The target is a rhodanese domain-containing protein from Cyanophyceae.

Target sequence: MTNNLFSSISHHQPSIEAESDVHVIKSRLEWGEPAFTILDVRDRSIYNEGHIMGAMSMPIDGLADRAGSSLDHKRDIYVYGMNEEQTTQAAQTLRSAGFFNVSKIKGGFGAWKAIGGATEGIIEALTLPGADDYNVVSRIQNHLEHQQK

Starting binder sequence: MSAREELELLRELSLELRREINRRAIKVFDPDPEPTPESLAEFEFYRKLDERLEKRWNEVWREINQ

Modelled complex:
């Protein structure tokens, strides 16, 4: 039995279940995994009031067109809306648009807050970059270049 | 830098990059009035950077878990 490089990468992926407990997302965020997206499909005004830390705002209107043109279809996507109905609609829309790894966040933002998950609001999302925030691009590029030396 | 030390650095960078991506995503996925060529290009730049970070993260993770 021979594992290749791609098989090893597959072993690092989280569960691709149709619905995920909030602890799964919390663990991936704590590990700093870069290869997944949390989608908040609620109205932008509600997103601004508070959302899951690291969640991307993509309101459900136009979801299929915008996600399909802008996100990799192999990306792990954890999605939540205002309620189970909207979350289910969003997940189905993404799957029909060709996204392979879509998971509903069980209990949405409410369940996230109940376990003490970190939240963000518009201030965190739109705060002007400080020197450290601005430097993240340079820090990444510099680090990756040094790994090639 | 050891592989574990590098993974910790990549964790920090990934969390910060996620914030930068999400800030740009607003202009692309909830534009008012429309996405601009500049906002689309900026989002794509950050998305590509995230892919490069993911590649390195996976390499380091594999090294630790050999």
């Amino acid at each position: 039995m021979t594992n290749n490089l791609f098989s090893s990468i597959s072993h690092h992926q989280p569960s691709i279940e149709a619905e995920s407990d909030v602890h799964v997302i919390k663990s991936r965020l704590e590990w700093g995994e870069p290869a997944f997206t949390i989608l908040d499909v609620r109205d932008r005004s509600i997103y601004n009031e508070g959302h899951i830390m690291g969640a991307m705002s993509m309101p459900i209107d136009g979801l299929a067109d915008r996600a399909g043109s802008s996100l990799d279809h192999k990306r792990d996507i954890y999605v939540y809306g205002m309620n189970e109905e909207q979350t289910t609609q969003a997940a189905q829309t993404l799957r029909s648009a060709g996204f392979f790894n879509v998971s509903k966040i069980k209990g949405g933002f409410g369940a996230w807050k109940a376990i003490g998950g970190a939240t963000e609001g518009i201030i965190e999302a739109l705060t002007l970059p400080g020197a450290d925030d601005y430097n993240v691009v340079s820090r990444i590029q510099n680090h990756l270049e040094h790994q090639q030396k | 830098m050891s592989a574990r030390e590098e993974l910790e650095l990549l964790r920090e960078l990934s969390l910060e990059l996620r914030r930068e991506i999400n800030r740009r995503a607003i202009k692309v996925f909830d534009p008012d009035p429309e996405p601009t060529p500049e906002s689309l290009a900026e989002f794509e730049f950050y998305r590509k950077l995230d892919e490069r970070l993911e590649k390195r993260w996976n390499e380091v993770w594999r090294e630790i878990n050999q």

Nothing here was measured: every structure and every effect on binding is a model's prediction.

## Design 1

Do Leu15Met and Arg52Asp give the target a stronger partner than the starting binder, our first template? No, an equivalent one is predicted. Both helical positions loosen their contacts, Met15 with the target's Gly32 and the short Asp52 with its Leu144. Neither contact appears essential, and the template stays.

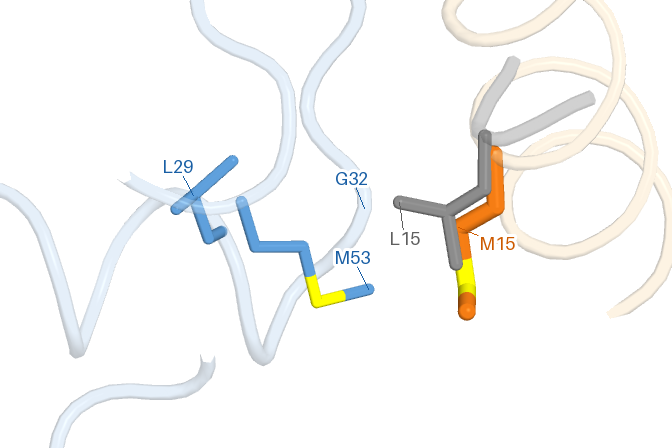
Leu15Met near the target's Leu29, Gly32 and Met53, with the old side chain gray, the new one orange and target residues blue. Only one of the repeated predictions is pictured each time, with dashes for its possible hydrogen bonds; the text follows the consensus of the predictions, so the two can differ.

## Design 2

Should Leu53Phe be considered a gain-of-binding change? Yes, it gains predicted binding. In the binder's second helix, Phe53 rests against the target's Ile140 as leucine did, and the larger ring probably covers this hydrophobic surface more fully. The binder's Trp57 also gains a hydrogen bond to the backbone of the target's Gly32. This design becomes the template.

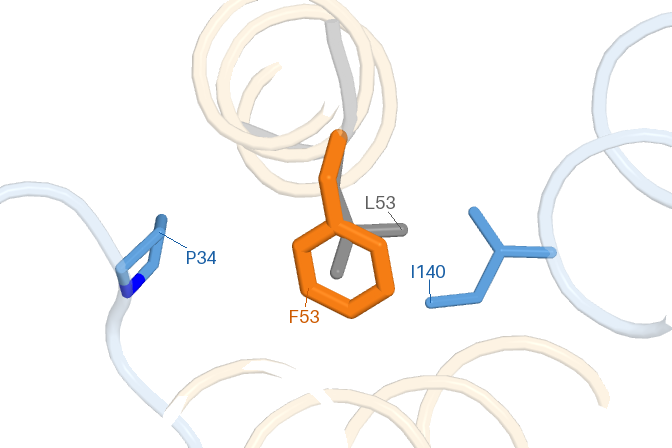
Leu53Phe beside the target's Pro34 and Ile140.

## Design 3

Does the design with Arg19Ala and Phe43Leu show enhanced affinity over the template? No, its predicted affinity is diminished. Alanine cannot keep Arg19's salt bridge to the target's Glu120, and Leu43 loses even the faint contact Phe43 made with the target's Ser70. The salt bridge seems the greater loss, though the changes are not separated. Both are dropped.

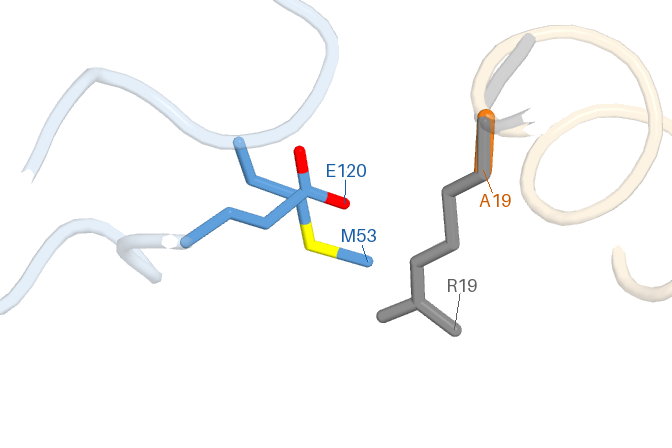
Arg19Ala near the target's Met53 and Glu120.

## Design 4

Do Glu6Asp and Phe53Asn hurt or help binding? They are predicted to hurt badly, leaving no reliable bound arrangement. In the template, Glu6 hydrogen-bonds to the target's His143 and Phe53 covers its Ile140. Aspartate may be too short for the first job, and polar asparagine is a poor match for the second. The template stays.

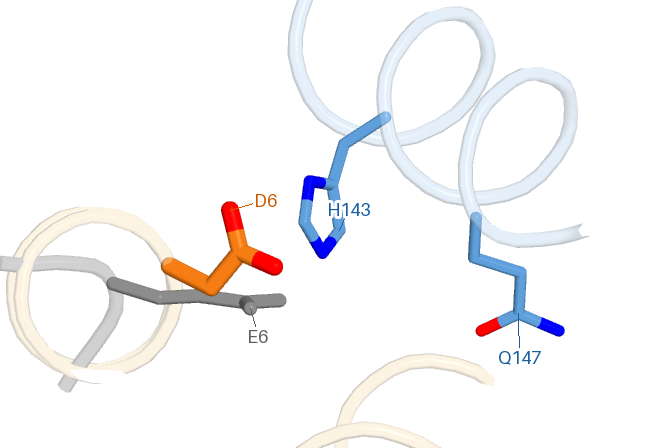
Glu6Asp near the target's His143 and Gln147.

## Design 5

Following Glu16Lys and Arg18Tyr, how does the binder compare with the template? It is predicted to bind far worse and cannot be placed with confidence. In the template's first helix, Arg18 lies against the target's Leu29, Phe36 and Gly54 and hydrogen-bonds to the backbone of Glu33 and Phe36. Tyrosine is unlikely to reproduce that network. Lys16 also reverses a charge beside the target's Val136, so either change could be responsible. Neither is kept.

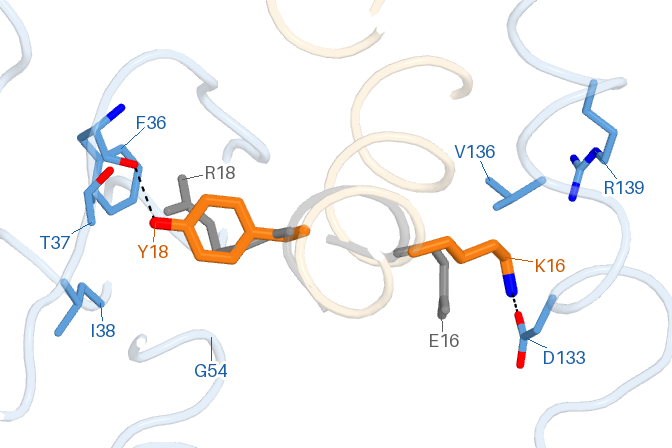
Arg18Tyr and Glu16Lys, with target residues including Phe36, Gly54, Val136 and Arg139.

## Design 6

Do Arg18Ile and Asn22Met weaken binding? Yes, severely in the prediction, which gives no dependable complex. Asn22 hydrogen-bonds to the backbone of the target's Gly54 and Ala55, while Arg18 engages the backbone nearby. Hydrophobic side chains cannot make these bonds, which plausibly removes the anchors of the first helix. The template stays.

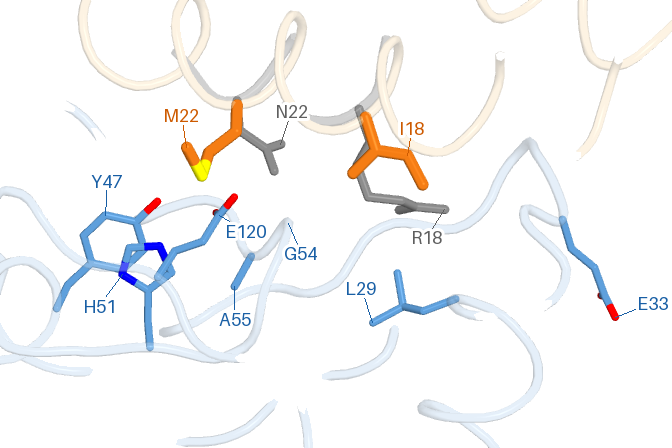
Arg18Ile and Asn22Met, with target residues including Leu29, Glu33, Gly54 and Ala55.

## Design 7

Do Ile26Ala and Phe53Leu make the binder a stronger partner? No, a much weaker one is predicted. Leu53 still meets the target's Ile140, but this undoes the gain of design 2. Ala26 trades packing against the target's Arg44 for a hydrogen bond through its own backbone, and the binder's Arg18 loses its packing on the target's Phe36. Less bulk at both positions may add up. Both changes are dropped.

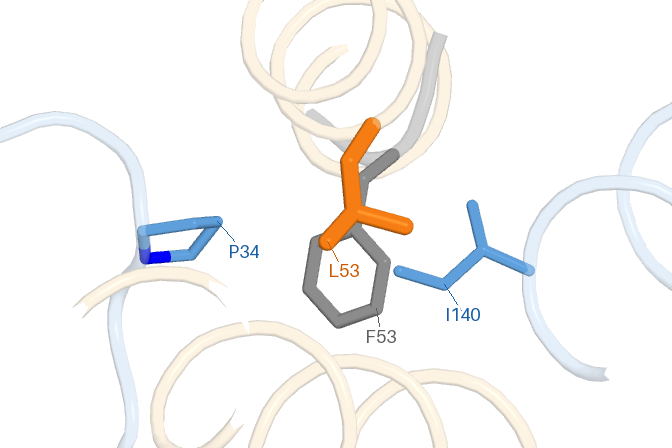
Phe53Leu beside the target's Pro34 and Ile140.

## Design 8

Do Leu13Gln and Asp50Arg amount to a gain of binding? Yes, the model predicts a gain. Gln13 keeps leucine's contact with the target's Ile140 but loses the one with Arg139. Arg50 gives up a salt bridge to the target's Arg75 and lies against it despite their like charges. The binder's Glu54 now pairs with Arg75, perhaps offsetting the repulsion, while Phe53 gains contact with the target's Pro34. Neither change can be credited alone, and both enter the template.

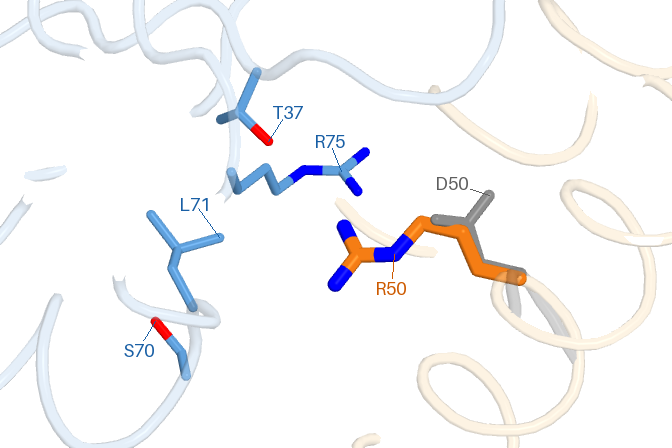
Asp50Arg near the target's Thr37, Ser70, Leu71 and Arg75.

## Design 9

Does Arg11Pro enhance affinity? No, the computed affinity falls. Pro11 still touches the target's Trp31 and Gly32, but lacks arginine's hydrogen bond to the backbone of Glu30. Proline also has no backbone NH and may strain the first helix. The template stays.

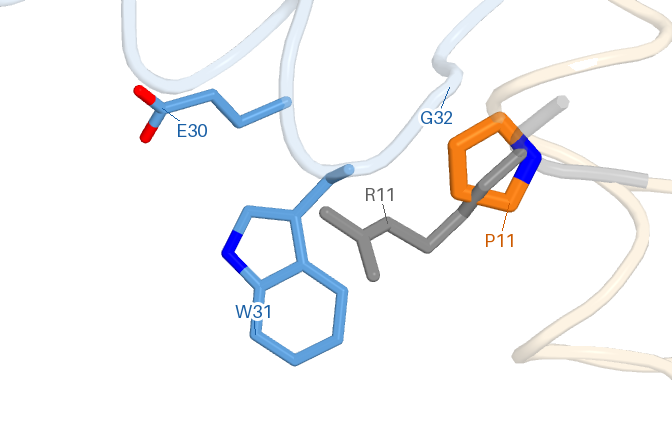
Arg11Pro beside the target's Glu30, Trp31 and Gly32.

## Design 10

Do Tyr46Leu and Arg47Leu hurt or help? They help, according to the prediction. These second-helix positions keep their partners, Leu46 against the target's Val137 and Leu47 against its Ser70, so the contacts do not explain the gain. Leucine's compact shape and preference for helices may contribute. The pair joins the template.

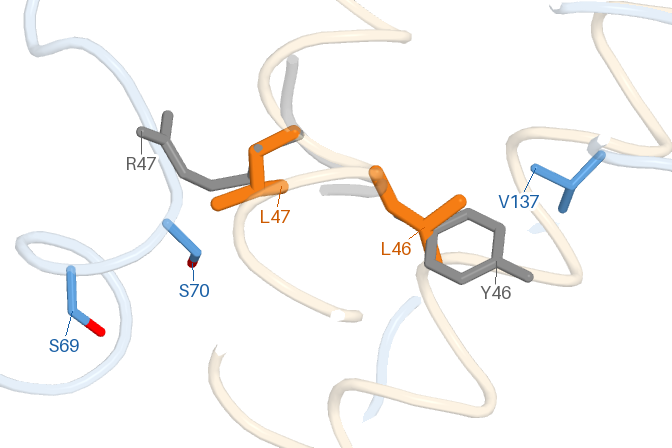
Arg47Leu and Tyr46Leu near the target's Ser69, Ser70 and Val137.

## Design 11

After Ile26Leu, how does the binder compare with the template? It is predicted to bind comparably. Leu26 keeps the packing against the target's Arg44, hydrogen-bonds to it through the binder's backbone and reaches the target's Tyr47. The added contacts bring no clear benefit, suggesting that either side chain fills this spot adequately. Ile26 stays.

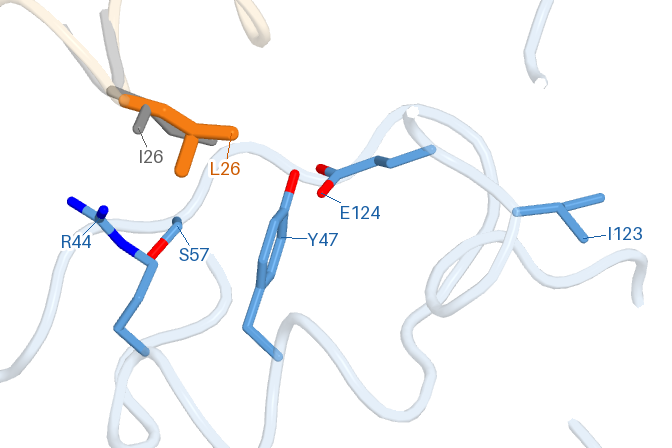
Ile26Leu, with target residues including Arg44, Tyr47 and Ser57.

## Design 12

Do Gln13Asn and Leu47Phe weaken binding? Yes, they are predicted to. Asn13 stays on the target's Ile140 and adds a hydrogen bond to its Arg139, while Phe47 still meets its Ser70. These contacts do not explain the decline. Elsewhere, the binder's Arg11 and Arg56 lose packing against the target's Gly32 and Gln147, respectively, hinting at a poorer overall fit. Neither change is kept.

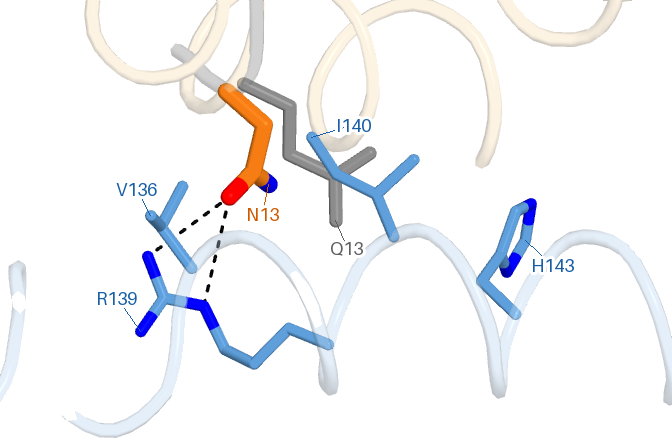
Gln13Asn near the target's Val136, Arg139, Ile140 and His143.

## Design 13

Do Arg11Leu and Phe29Tyr give the target a stronger partner? No, a far weaker one is predicted, with no trustworthy placement. In the template, Arg11 lies over the target's Trp31 and Gly32, and Phe29 sits against its Arg66 and Ser70. Leucine sacrifices reach and charge, while tyrosine's hydroxyl may not fit. Either could be the cause, and the template stays.

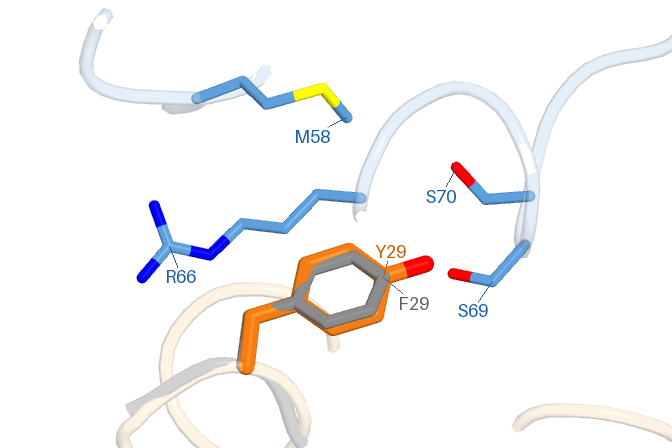
Phe29Tyr, laid onto the earlier design's pose, near the target's Met58, Arg66, Ser69 and Ser70.

## Design 14

Should Glu20Val with Ile26Leu count as a gain of binding? No, the predicted effect is neutral. Position 20 moves its contact from the target's Val137 to Asp133 and Val136, and Leu26 adds the target's Tyr47 and Ile122 to its Arg44 contact. The binder's Arg24 gains a salt bridge to the target's Asp133, but Leu46 leaves Val137. Gains and losses may cancel, and the template stays.

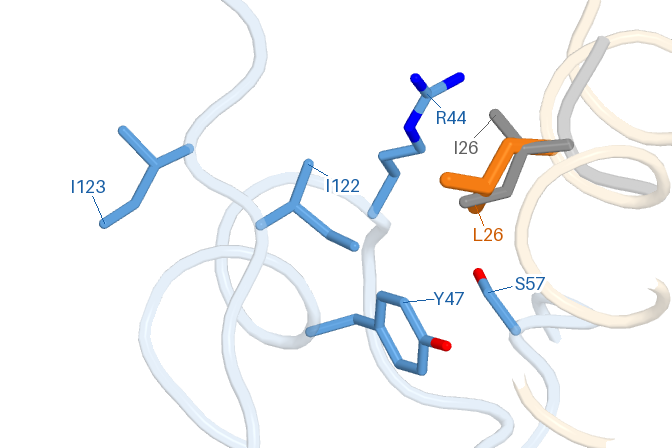
Ile26Leu, with target residues including Arg44, Tyr47 and Ile122.

## Design 15

Do Arg4Glu and Glu63Ala enhance affinity? No, predicted affinity is comparable. These positions lie near the binder's two ends and make no lasting contact with the target before or after, which probably explains why their charges matter little. Neither change is adopted.

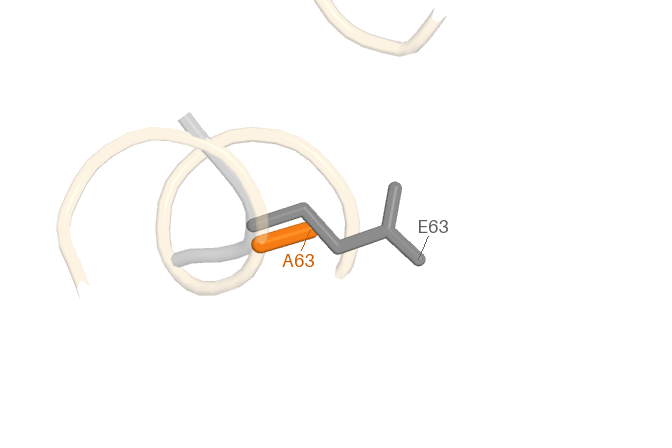
Glu63Ala, with no target residue close enough to be drawn.

## Design 16

Do Ser14Leu and Leu47Ser hurt or help? They hurt predicted binding. Ser14 hydrogen-bonds to the backbone of the target's Gly32, whereas the bulkier Leu14 cannot and meets Pro34 instead. Ser47 loses contact with the target's Ser70. The binder shifts, and its Glu6 and Leu9 leave the target's His143, perhaps because leucine crowds a close approach. The template stays.

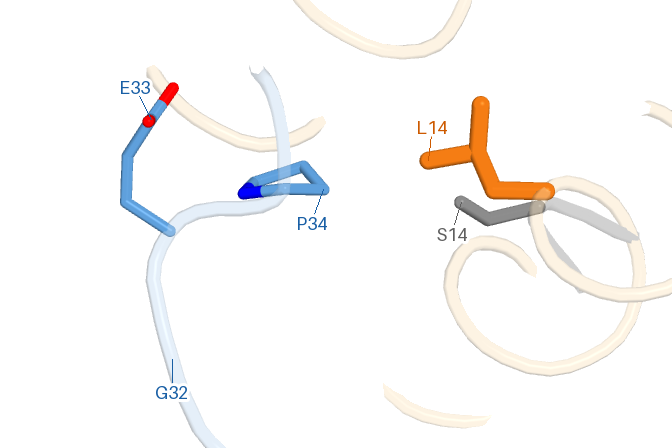
Ser14Leu beside the target's Gly32, Glu33 and Pro34.

## Design 17

With Glu20Val and Pro33Glu, how does the binder compare with the template? It is expected to bind about as well. Val20 again meets the target's Asp133 and Val136, and the binder's Arg24 pairs with Asp133, while Phe43, Leu46 and Arg50 each lose an interaction with the target. The binder's loop position 33 makes no sustained contact with either side chain. The template stays.

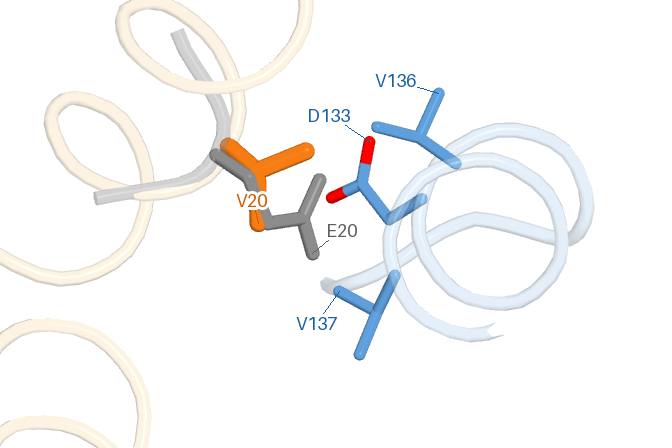
Glu20Val near the target's Asp133, Val136 and Val137.

## What the predictions favor

The best binder is design 10, which carries Leu13Gln, Tyr46Leu, Arg47Leu, Asp50Arg and Leu53Phe. It is predicted to bind far better than the starting binder, with a confidently modelled interface.

Its sequence: MSAREELELLREQSLELRREINRRAIKVFDPDPEPTPESLAEFEFLLKLRERFEKRWNEVWREINQ

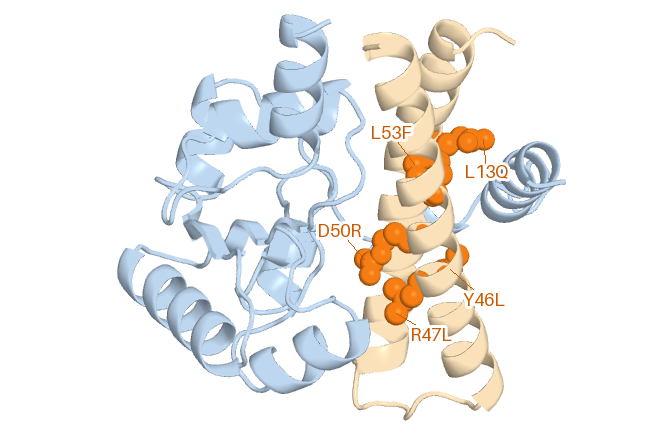
The whole final complex, with the target pale blue, the binder pale orange and the side chains that differ from the start as orange spheres.

The clearest preference is for a large hydrophobic side chain at binder position 53, where phenylalanine lies against the target's Pro34, Ile140 and Leu144. The predictions also favor leucines at 46 and 47, facing the target's Val137 and Ser70, and Gln13 together with Arg50. These gains were seen only as pairs, and Arg50 may depend on the binder's Glu54 pairing with the target's Arg75.

The first helix appears to need precise polar contacts: a small Ser14, a long Arg18 and the amide of Asn22 bond to the target's backbone, while Glu6 meets its His143 and Arg19 its Glu120. The predictions also favor keeping Arg11 and Phe29. Most of this evidence comes from paired changes, so the individual contributions remain uncertain.

Position 26 accepts isoleucine or leucine, and positions 4, 15, 20, 33, 52 and 63 tolerate the changes tried. The predictions argue against proline at 11, a smaller or polar residue at 53, and hydrophobic replacements for the side chains that bond to the target's backbone.